# Tuning a minibinder against a response regulator

The target is a response regulator from Geminicoccaceae, possibly one domain of a larger protein. The binder is a helical miniprotein of 66 residues.

Target sequence: MTVVKQASVSPASGSRPTLLLVDDDAPLRRNLTLQLEREGYGVVQAASLREAYETTAETIPDAAVIDLNLEDGHGMELIDALLDMKQDMRIVVLTGYDSIASSILATKAGAVGYLAKPPRLEEMLAILRGDTPADQPPEELPMSADRIRWEYIQRVFEQCERNVSETARRLNMHRRTLQRILSKRAPR

Starting binder: SPVSERRRRIIIKNLKRLIKLIKSREHYEETRRVIERIGRKGLLPPEEIERLLREAERAYEEWRRQ

Folding the sequences together gives this model.
């Protein structure tokens, strides 16, 4: 049994909080589920927008972590649906470099934050729990789209243990292209 | 009534969102199973279940005609 720490700033309902995790990347979804369950969440997985609506047809989650770029549609409608269910639901958006602009718009629409994929657990928990500056309202366009994309590429690179070839494969780009990006300074 | 009625409205909204996503026979069959399961659990009145099943069938028929 996992000890319920000060990880939740609100009094618990008396059962594990439920978290809806929506992402079509099965290995990422599986890994995040294991991590979040260790932190005391009851995770309900969905691989698509349809599965998310099926899952929430009977149950209202306490929180959600959502990729907006889903195989069967865009998840902005899902954010609206979740907030209809629970106006104070804490929703974190996971962003790839191809969805950064949509993720920024999602935070203006009511999500409490966004994180580059793959997310660091500590950052995700801080947003979900409301404990850190990461849950501050996102500033309007605090970084250029180029800078956000650059930071995403750097995160994938570090996750691949700085292996250029593996990173290029994961990003579906040519190795030479990635080497060029990695040799440049962060954009402003 | 307060809590039950609100919960019922949310369930109906979510089922209608699911119905809008019917784009195959498999989607239609899955949607019917979800609606029927909600009915078996007594979460919605039977007349509402019947209405939702008809909406799902109409959405599927409209998709088929495309």
């Amino acid at each position: 049994m996992t000890v319920v720490k000060q990880a939740s700033v609100s009094p618990a309902s008396g059962s594990r909080p439920t978290l809806l995790l929506v992402d079509d990347d099965a290995p990422l979804r599986r890994n995040l589920t294991l991590q979040l369950e260790r932190e005391g969440y009851g995770v309900v997985q969905a691989a698509s927008l349809r599965e998310a609506y099926e899952t929430t047809a009977e149950t209202i989650p306490d929180a959600a972590v959502i990729d907006l770029n889903l195989e069967d549609g865009h998840g902005m409608e899902l954010i609206d649906a979740l907030l209809d269910m629970k106006q104070d639901m804490r929703i974190v958006v996971l962003t790839g470099y191809d969805s950064i602009a949509s993720s920024i718009l999602a935070t203006k629409a009511g999500a409490v934050g966004y994180l580059a994929k793959p997310p660091r657990l500590e950052e995700m928990l801080a947003i979900l729990r409301g404990d850190t500056p990461a849950d501050q309202p996102p500033e309007e366009l605090p970084m250029s789209a180029d800078r956000i994309r650059w930071e995403y590429i750097q995160r994938v690179f570090e996750q691949c243990e700085r292996n250029v070839s593996e990173t290029a494969r994961r990003l579906n780009m040519h190795r030479r292209t990635l080497q060029r990006i990695l040799s440049k300074r962060a954009p402003r | 009534s307060p809590v039950s009625e609100r919960r019922r409205r949310i369930i109906i909204k979510n089922l209608k969102r699911l119905i809008k996503l019917i784009k195959s026979r498999e989607h239609y069959e899955e949607t019917r199973r979800v609606i029927e399961r909600i009915g078996r659990k007594g979460l919605l009145p039977p007349e509402e279940i019947e209405r939702l099943l008809r909406e799902a069938e109409r959405a599927y028929e409209e998709w088929r005609r495309q």

The site is mostly helical. One stretch of the target supplies L49, R50, E51, Y53, E54, T56, A57 and E58, and another supplies A81, D84 and M85, while T59, I60 and D72 lie in loops.

Each trial makes one or more substitutions in the reference, meaning the best binder so far, and is compared with it. All structures and binding effects here are computed estimates that experiments would have to confirm.

## Trial 1: R17Q/L18R/V34M

What follows when R17Q/L18R in helix 1 is combined with V34M in helix 2?

Prediction: The variant ranks far worse. In the reference, binder R17 lies against target Y53 and A81 and forms a salt bridge with D84. Binder L18 rests on target R50, Y53 and E54, while V34 only grazes the site. The variant has no reliable placement, and the three effects cannot be separated.

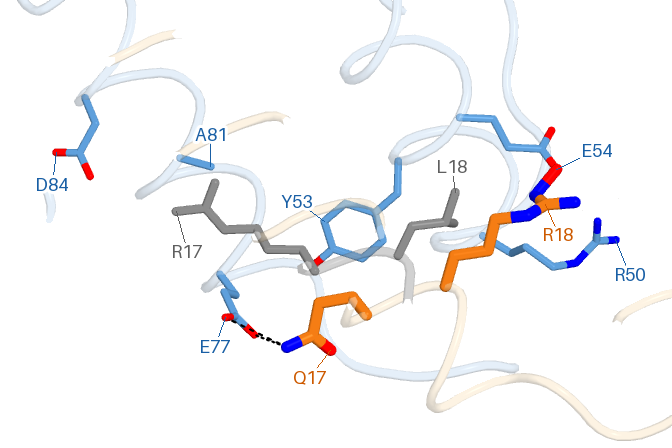
L18R and R17Q near target R50, Y53, E54 and D84, with old side chains gray, new ones orange and target residues blue. In every panel, a dashed line is a polar contact in that particular model; the text counts only contacts that most of the models share.

## Trial 2: K41E

How does reversing a charge in helix 2 with K41E affect the design?

Prediction: This is a poorer predicted binder. Binder K41 forms a salt bridge with target E58, and the variant cannot be positioned with confidence. A glutamate probably turns that attraction into repulsion.

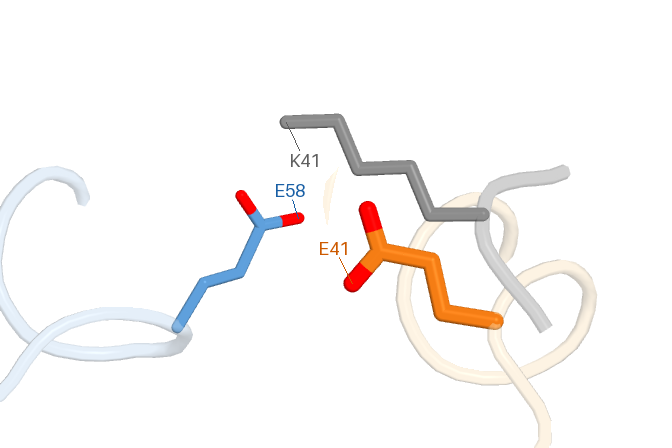
K41E beside target E58.

## Trial 3: R7W/R17Y/L21M

What does R7W/R17Y/L21M, all in helix 1, bring?

Prediction: It ranks worse, with no dependable bound structure. Binder R7 only brushes target E58, whereas L21 sits against target L49, R50 and Y53. Tyrosine at binder position 17 cannot keep the salt bridge to target D84, but that is only one possible cause.

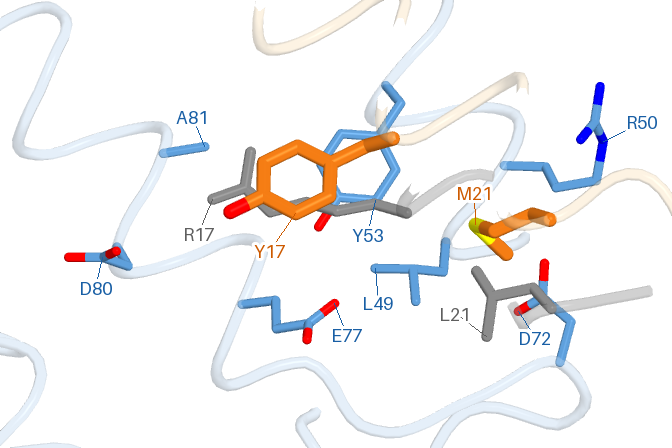
L21M and R17Y near target L49, R50, Y53 and A81.

## Trial 4: E30R

What happens when E30R reverses a charge in helix 2?

Prediction: The result is a large predicted gain. Binder E30 sits close to target E54, acid against acid, and arginine makes a salt bridge there instead. This likely outweighs its nearness to the positive target R50. Hydrogen bonds to R50 also shift, with binder H27 gaining one as L18 and T31 lose theirs. E30R is carried forward.

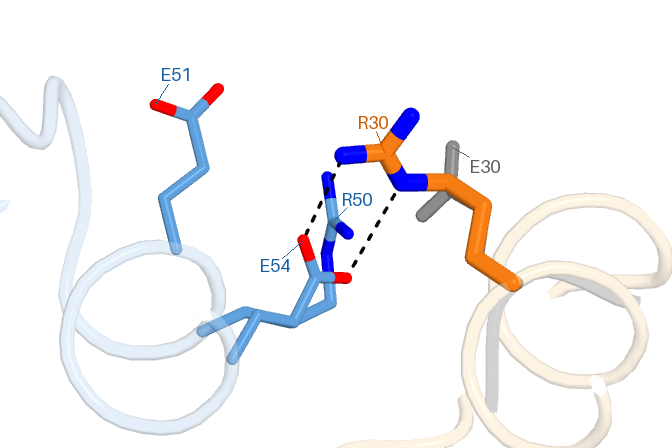
E30R among target R50, E51 and E54.

## Trial 5: R17G/L21F/L43F

How does the binder fare with R17G/L21F in helix 1 and L43F in a loop?

Prediction: It ranks far worse, and its placement becomes uncertain. Glycine removes the side chain that reaches target Y53, A81 and D84, and tends to loosen helices. The phenylalanines add bulk where the leucines meet target Y53 and E58. Any of these could contribute.

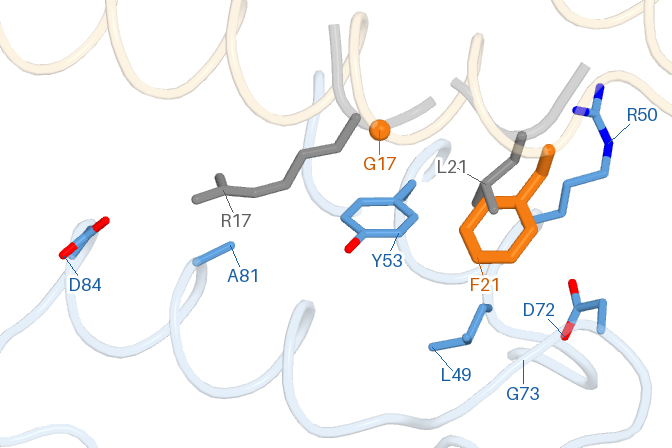
L21F and R17G near target L49, R50, Y53 and D84.

## Trial 6: L18Q

What is the effect of a polar side chain in helix 1, through L18Q?

Prediction: Predicted binding is much weaker. Leucine touches target R50, Y53 and E54, while glutamine keeps only E54. The tyrosine ring and the carbon stems of its charged neighbours seem to form a patch that prefers a nonpolar partner.

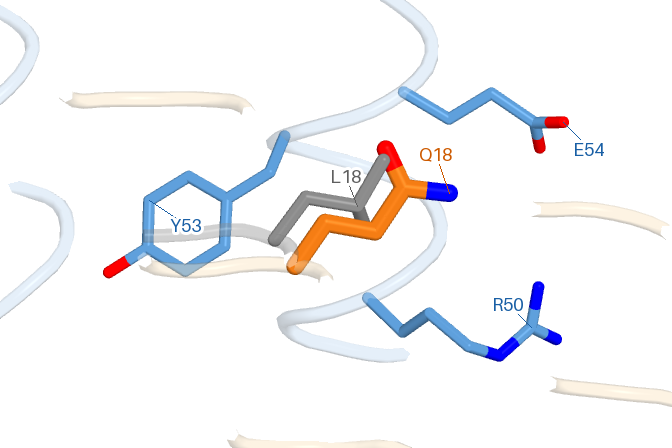
L18Q facing target R50, Y53 and E54.

## Trial 7: L21F

What does L21F do on its own?

Prediction: The design ranks worse. Phenylalanine keeps leucine's contacts with target L49, R50 and Y53, reaches D72 and adds a backbone hydrogen bond to R50. Binder I38 replaces K41 in pressing against target E58. These contacts do not explain the loss.

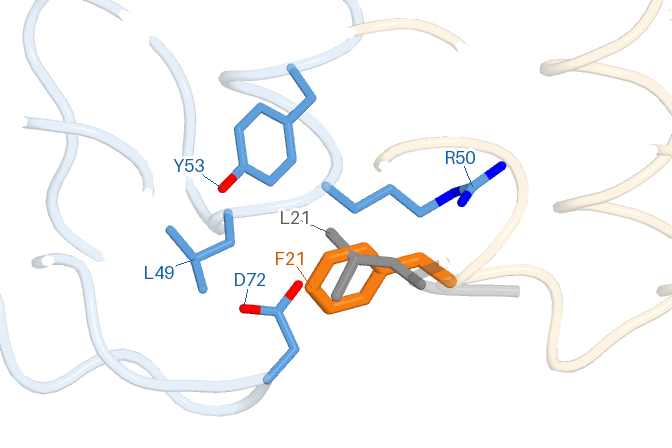
L21F beside target L49, R50, Y53 and D72.

## Trial 8: L18A/R37Y/K41N

Where does L18A in helix 1, with R37Y/K41N in helix 2, leave the design?

Prediction: It suffers a large predicted loss, and no trustworthy complex emerges. Alanine shortens the side chain covering target R50, Y53 and E54, while the other substitutions remove the positive charges paired with target E58. Their shares of the loss are unknown.

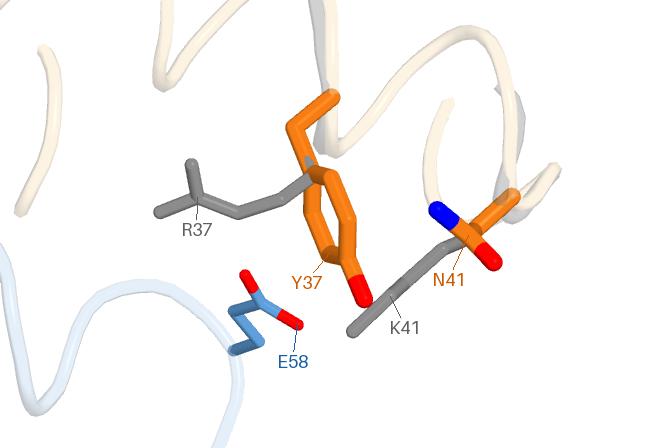
R37Y and K41N near target E58, with the variant laid onto the earlier design's pose.

## Trial 9: K13Y

How does swapping a charge for a ring in helix 1, K13Y, turn out?

Prediction: The substitution is predicted to be very harmful. Binder K13 makes a salt bridge with target D84, which neutral tyrosine cannot do, and the variant has no well-defined position. This edge of the site appears to want a positive charge.

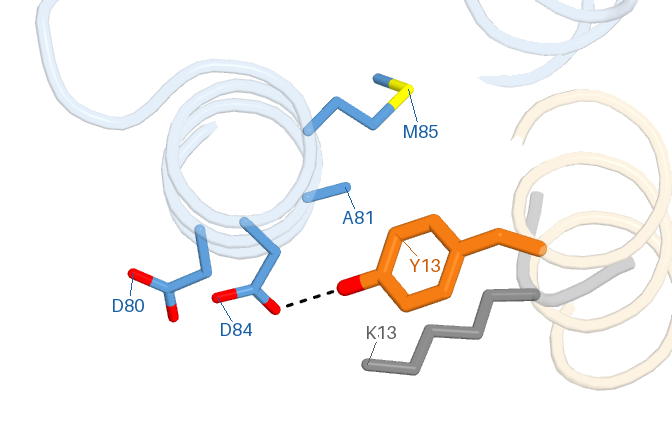
K13Y near target D80, A81, D84 and M85.

## Trial 10: L18F

How does an aromatic side chain, L18F, compare with leucine?

Prediction: It ranks worse. Phenylalanine still covers target R50, Y53 and E54 and adds a backbone hydrogen bond to R50. Elsewhere, binder N14 and L15 gain contacts with target T56 and A57, while K41 stops resting against E58. The contacts give no clear cause, though the ring may fit less comfortably.

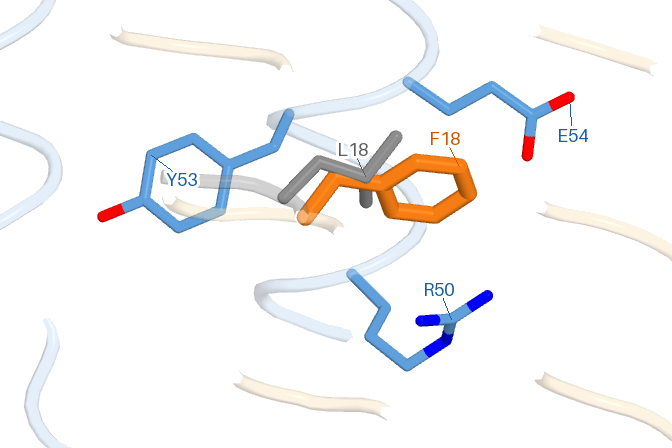
L18F against target R50, Y53 and E54.

## Trial 11: K41Q

What comes of making position 41 neutral with K41Q?

Prediction: Predicted binding is weaker. Glutamine offers target E58 a hydrogen bond in place of lysine's salt bridge and close packing. Together with K41E, this suggests that the positive charge itself matters.

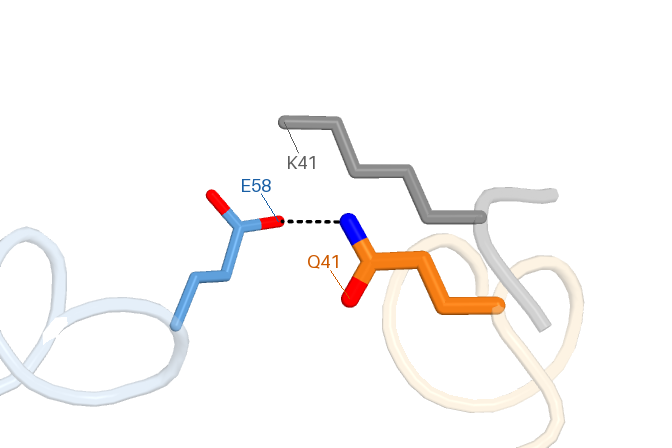
K41Q beside target E58.

## Trial 12: R17L

How does the nonpolar substitution R17L in helix 1 perform?

Prediction: The variant ranks far worse and cannot be placed reliably. Arginine can lay its long side chain along target Y53 and A81 while offering a charge to D84. Leucine lacks both reach and charge, and either may matter. This trial isolates position 17, which earlier changed only in combinations.

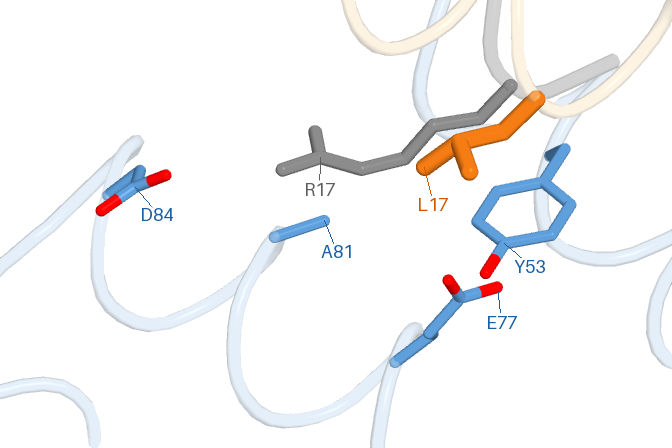
R17L near target Y53, A81 and D84.

## Trial 13: V34A

What does shortening a helix 2 side chain with V34A do?

Prediction: It gives a predicted loss. Valine now rests against target E54, whereas alanine makes no lasting contact. Hydrogen bonds to target T56 and R50 appear or rearrange elsewhere, but apparently do not make up for the missing packing.

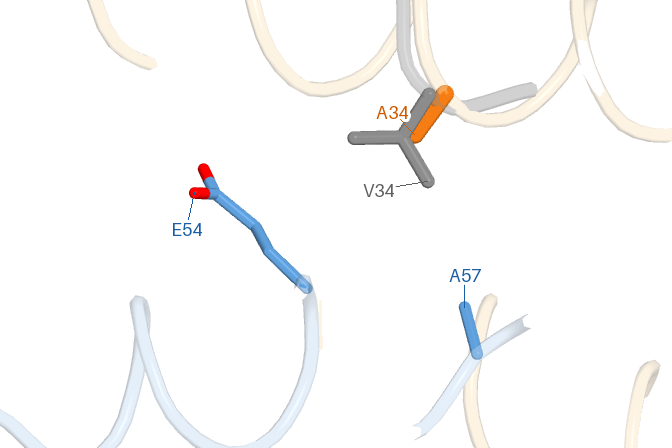
V34A near target E54 and A57.

## Trial 14: R7E/I10L/R30N

What is the outcome of R7E/I10L in helix 1 with R30N in helix 2?

Prediction: This is a far poorer predicted binder, with an unresolved placement. In the reference, binder R7 hydrogen-bonds to the backbone of target E58, I10 touches target M85, and R30 pairs with target E54. Losing both positive charges near acidic residues is a plausible cause, but nothing is isolated.

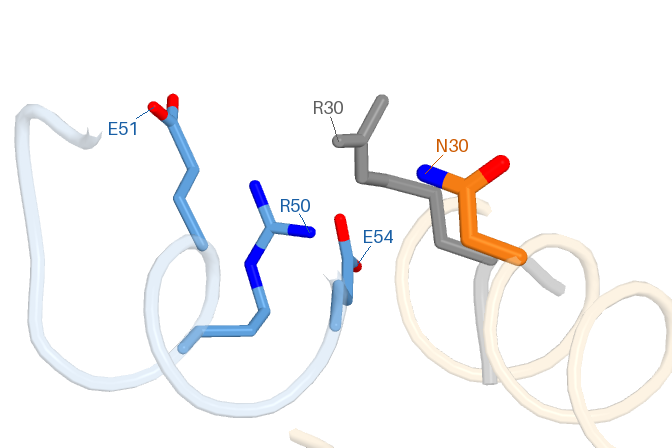
R30N among target R50, E51 and E54.

## Trial 15: I11T/L21M/H27D

What is the outcome of I11T/L21M in helix 1 with H27D in helix 2?

Prediction: The variant ranks better. Binder I11 only skims target A57, while threonine hydrogen-bonds to its backbone. Methionine keeps leucine's contacts, reaches target D72 and adds a backbone hydrogen bond to R50. Aspartate turns histidine's hydrogen bond with target R50 into a salt bridge, and binder N14 newly engages target T56 and A57.

No single substitution can take the credit, especially as L21F made the same contacts as methionine and ranked worse. All three are carried forward.

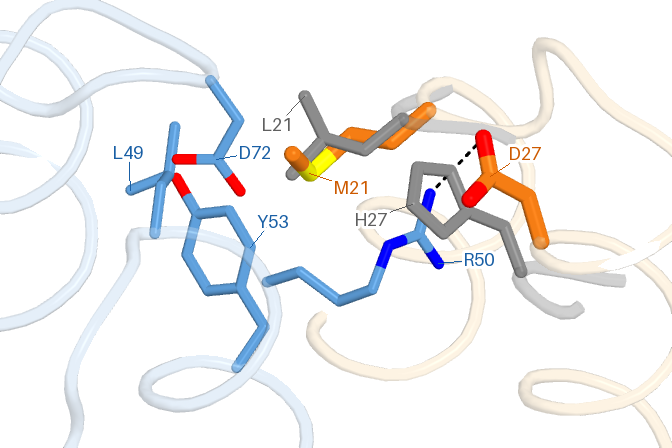
L21M and H27D around target L49, R50, Y53 and D72.

## Trial 16: I22Y/R30K/L43A

How do the loop substitutions I22Y/L43A fare together with R30K?

Prediction: They bring a large predicted loss. Lysine keeps the charge but only brushes target E54, without arginine's salt bridge. Binder position 22 stays marginal to target R50, and 43 loses its faint contact with E58. Binder T11 and M21 also let go of target A57 and D72, respectively. The lost bridge may contribute, but R30K is not tested alone.

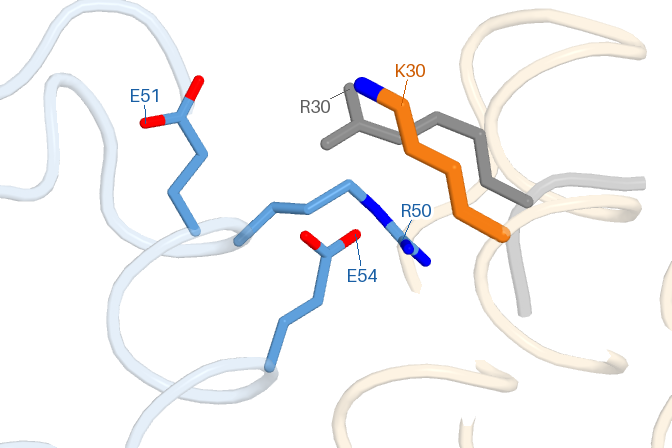
R30K among target R50, E51 and E54.

## Trial 17: R37A

What happens when R37A shortens a side chain in helix 2?

Prediction: The design ranks far worse. Arginine's salt bridge to target E58 disappears, and alanine finds no steady partner. Binder K41 remains, so one positive residue seems insufficient here.

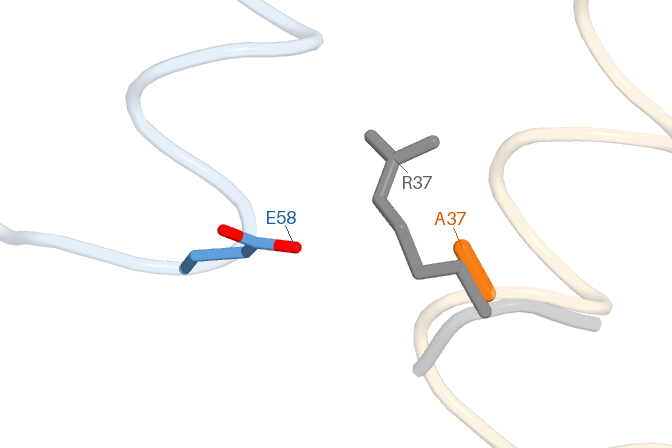
R37A near target E58.

## Trial 18: N14Q

What happens when N14Q lengthens a side chain in helix 1?

Prediction: It is predicted to be helpful. Asparagine hydrogen-bonds to the side chain and backbone of target T56 and touches A57. Glutamine gives up the backbone bond but keeps the other, and nestles against target T56, A57 and M85. Its extra carbon probably fills the gap between the target's helices better. N14Q is kept.

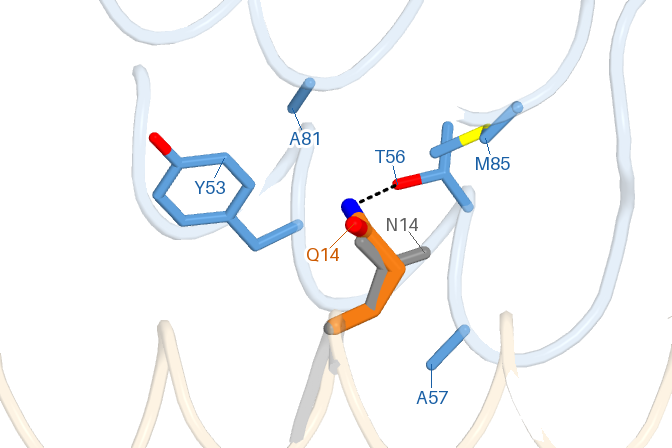
N14Q near target T56, A57 and M85.

## What this target wants

The best design overall carries I11T/N14Q/L21M/H27D/E30R. It ranks far better than the start, and its predicted interface is confident.

Final binder: SPVSERRRRITIKQLKRLIKMIKSREDYERTRRVIERIGRKGLLPPEEIERLLREAERAYEEWRRQ

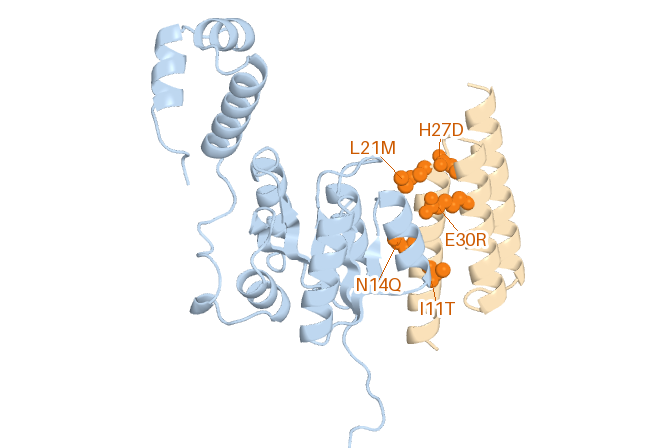
The final complex, with the target pale blue, the binder pale orange and side chains that differ from the start as orange spheres.

The predictions favor positive side chains facing the target's acids. Binder R30 pairs with target E51 and E54, binder R37 and K41 with target E58, and binder K13 with target D84. Binder R17 is also favored, although in the final model it lies along target Y53 and A81 without its earlier salt bridge.

Among these charges, the predictions favor nonpolar, non-aromatic packing: leucine at binder position 18 and leucine or methionine at 21, around target R50 and Y53, and valine at 34 against target E54. Glutamine at binder position 14 combines a hydrogen bond with packing. Binder T11 and D27 suit the target's A57 backbone and positive R50, respectively, but like M21 they are supported only as a group.

The predictions disfavor acids at binder positions 30 and 41, and the neutral replacements tried at 13, 17, 37 and 41. They also argue against phenylalanine at 18 or 21, glutamine at 18 and alanine at 34.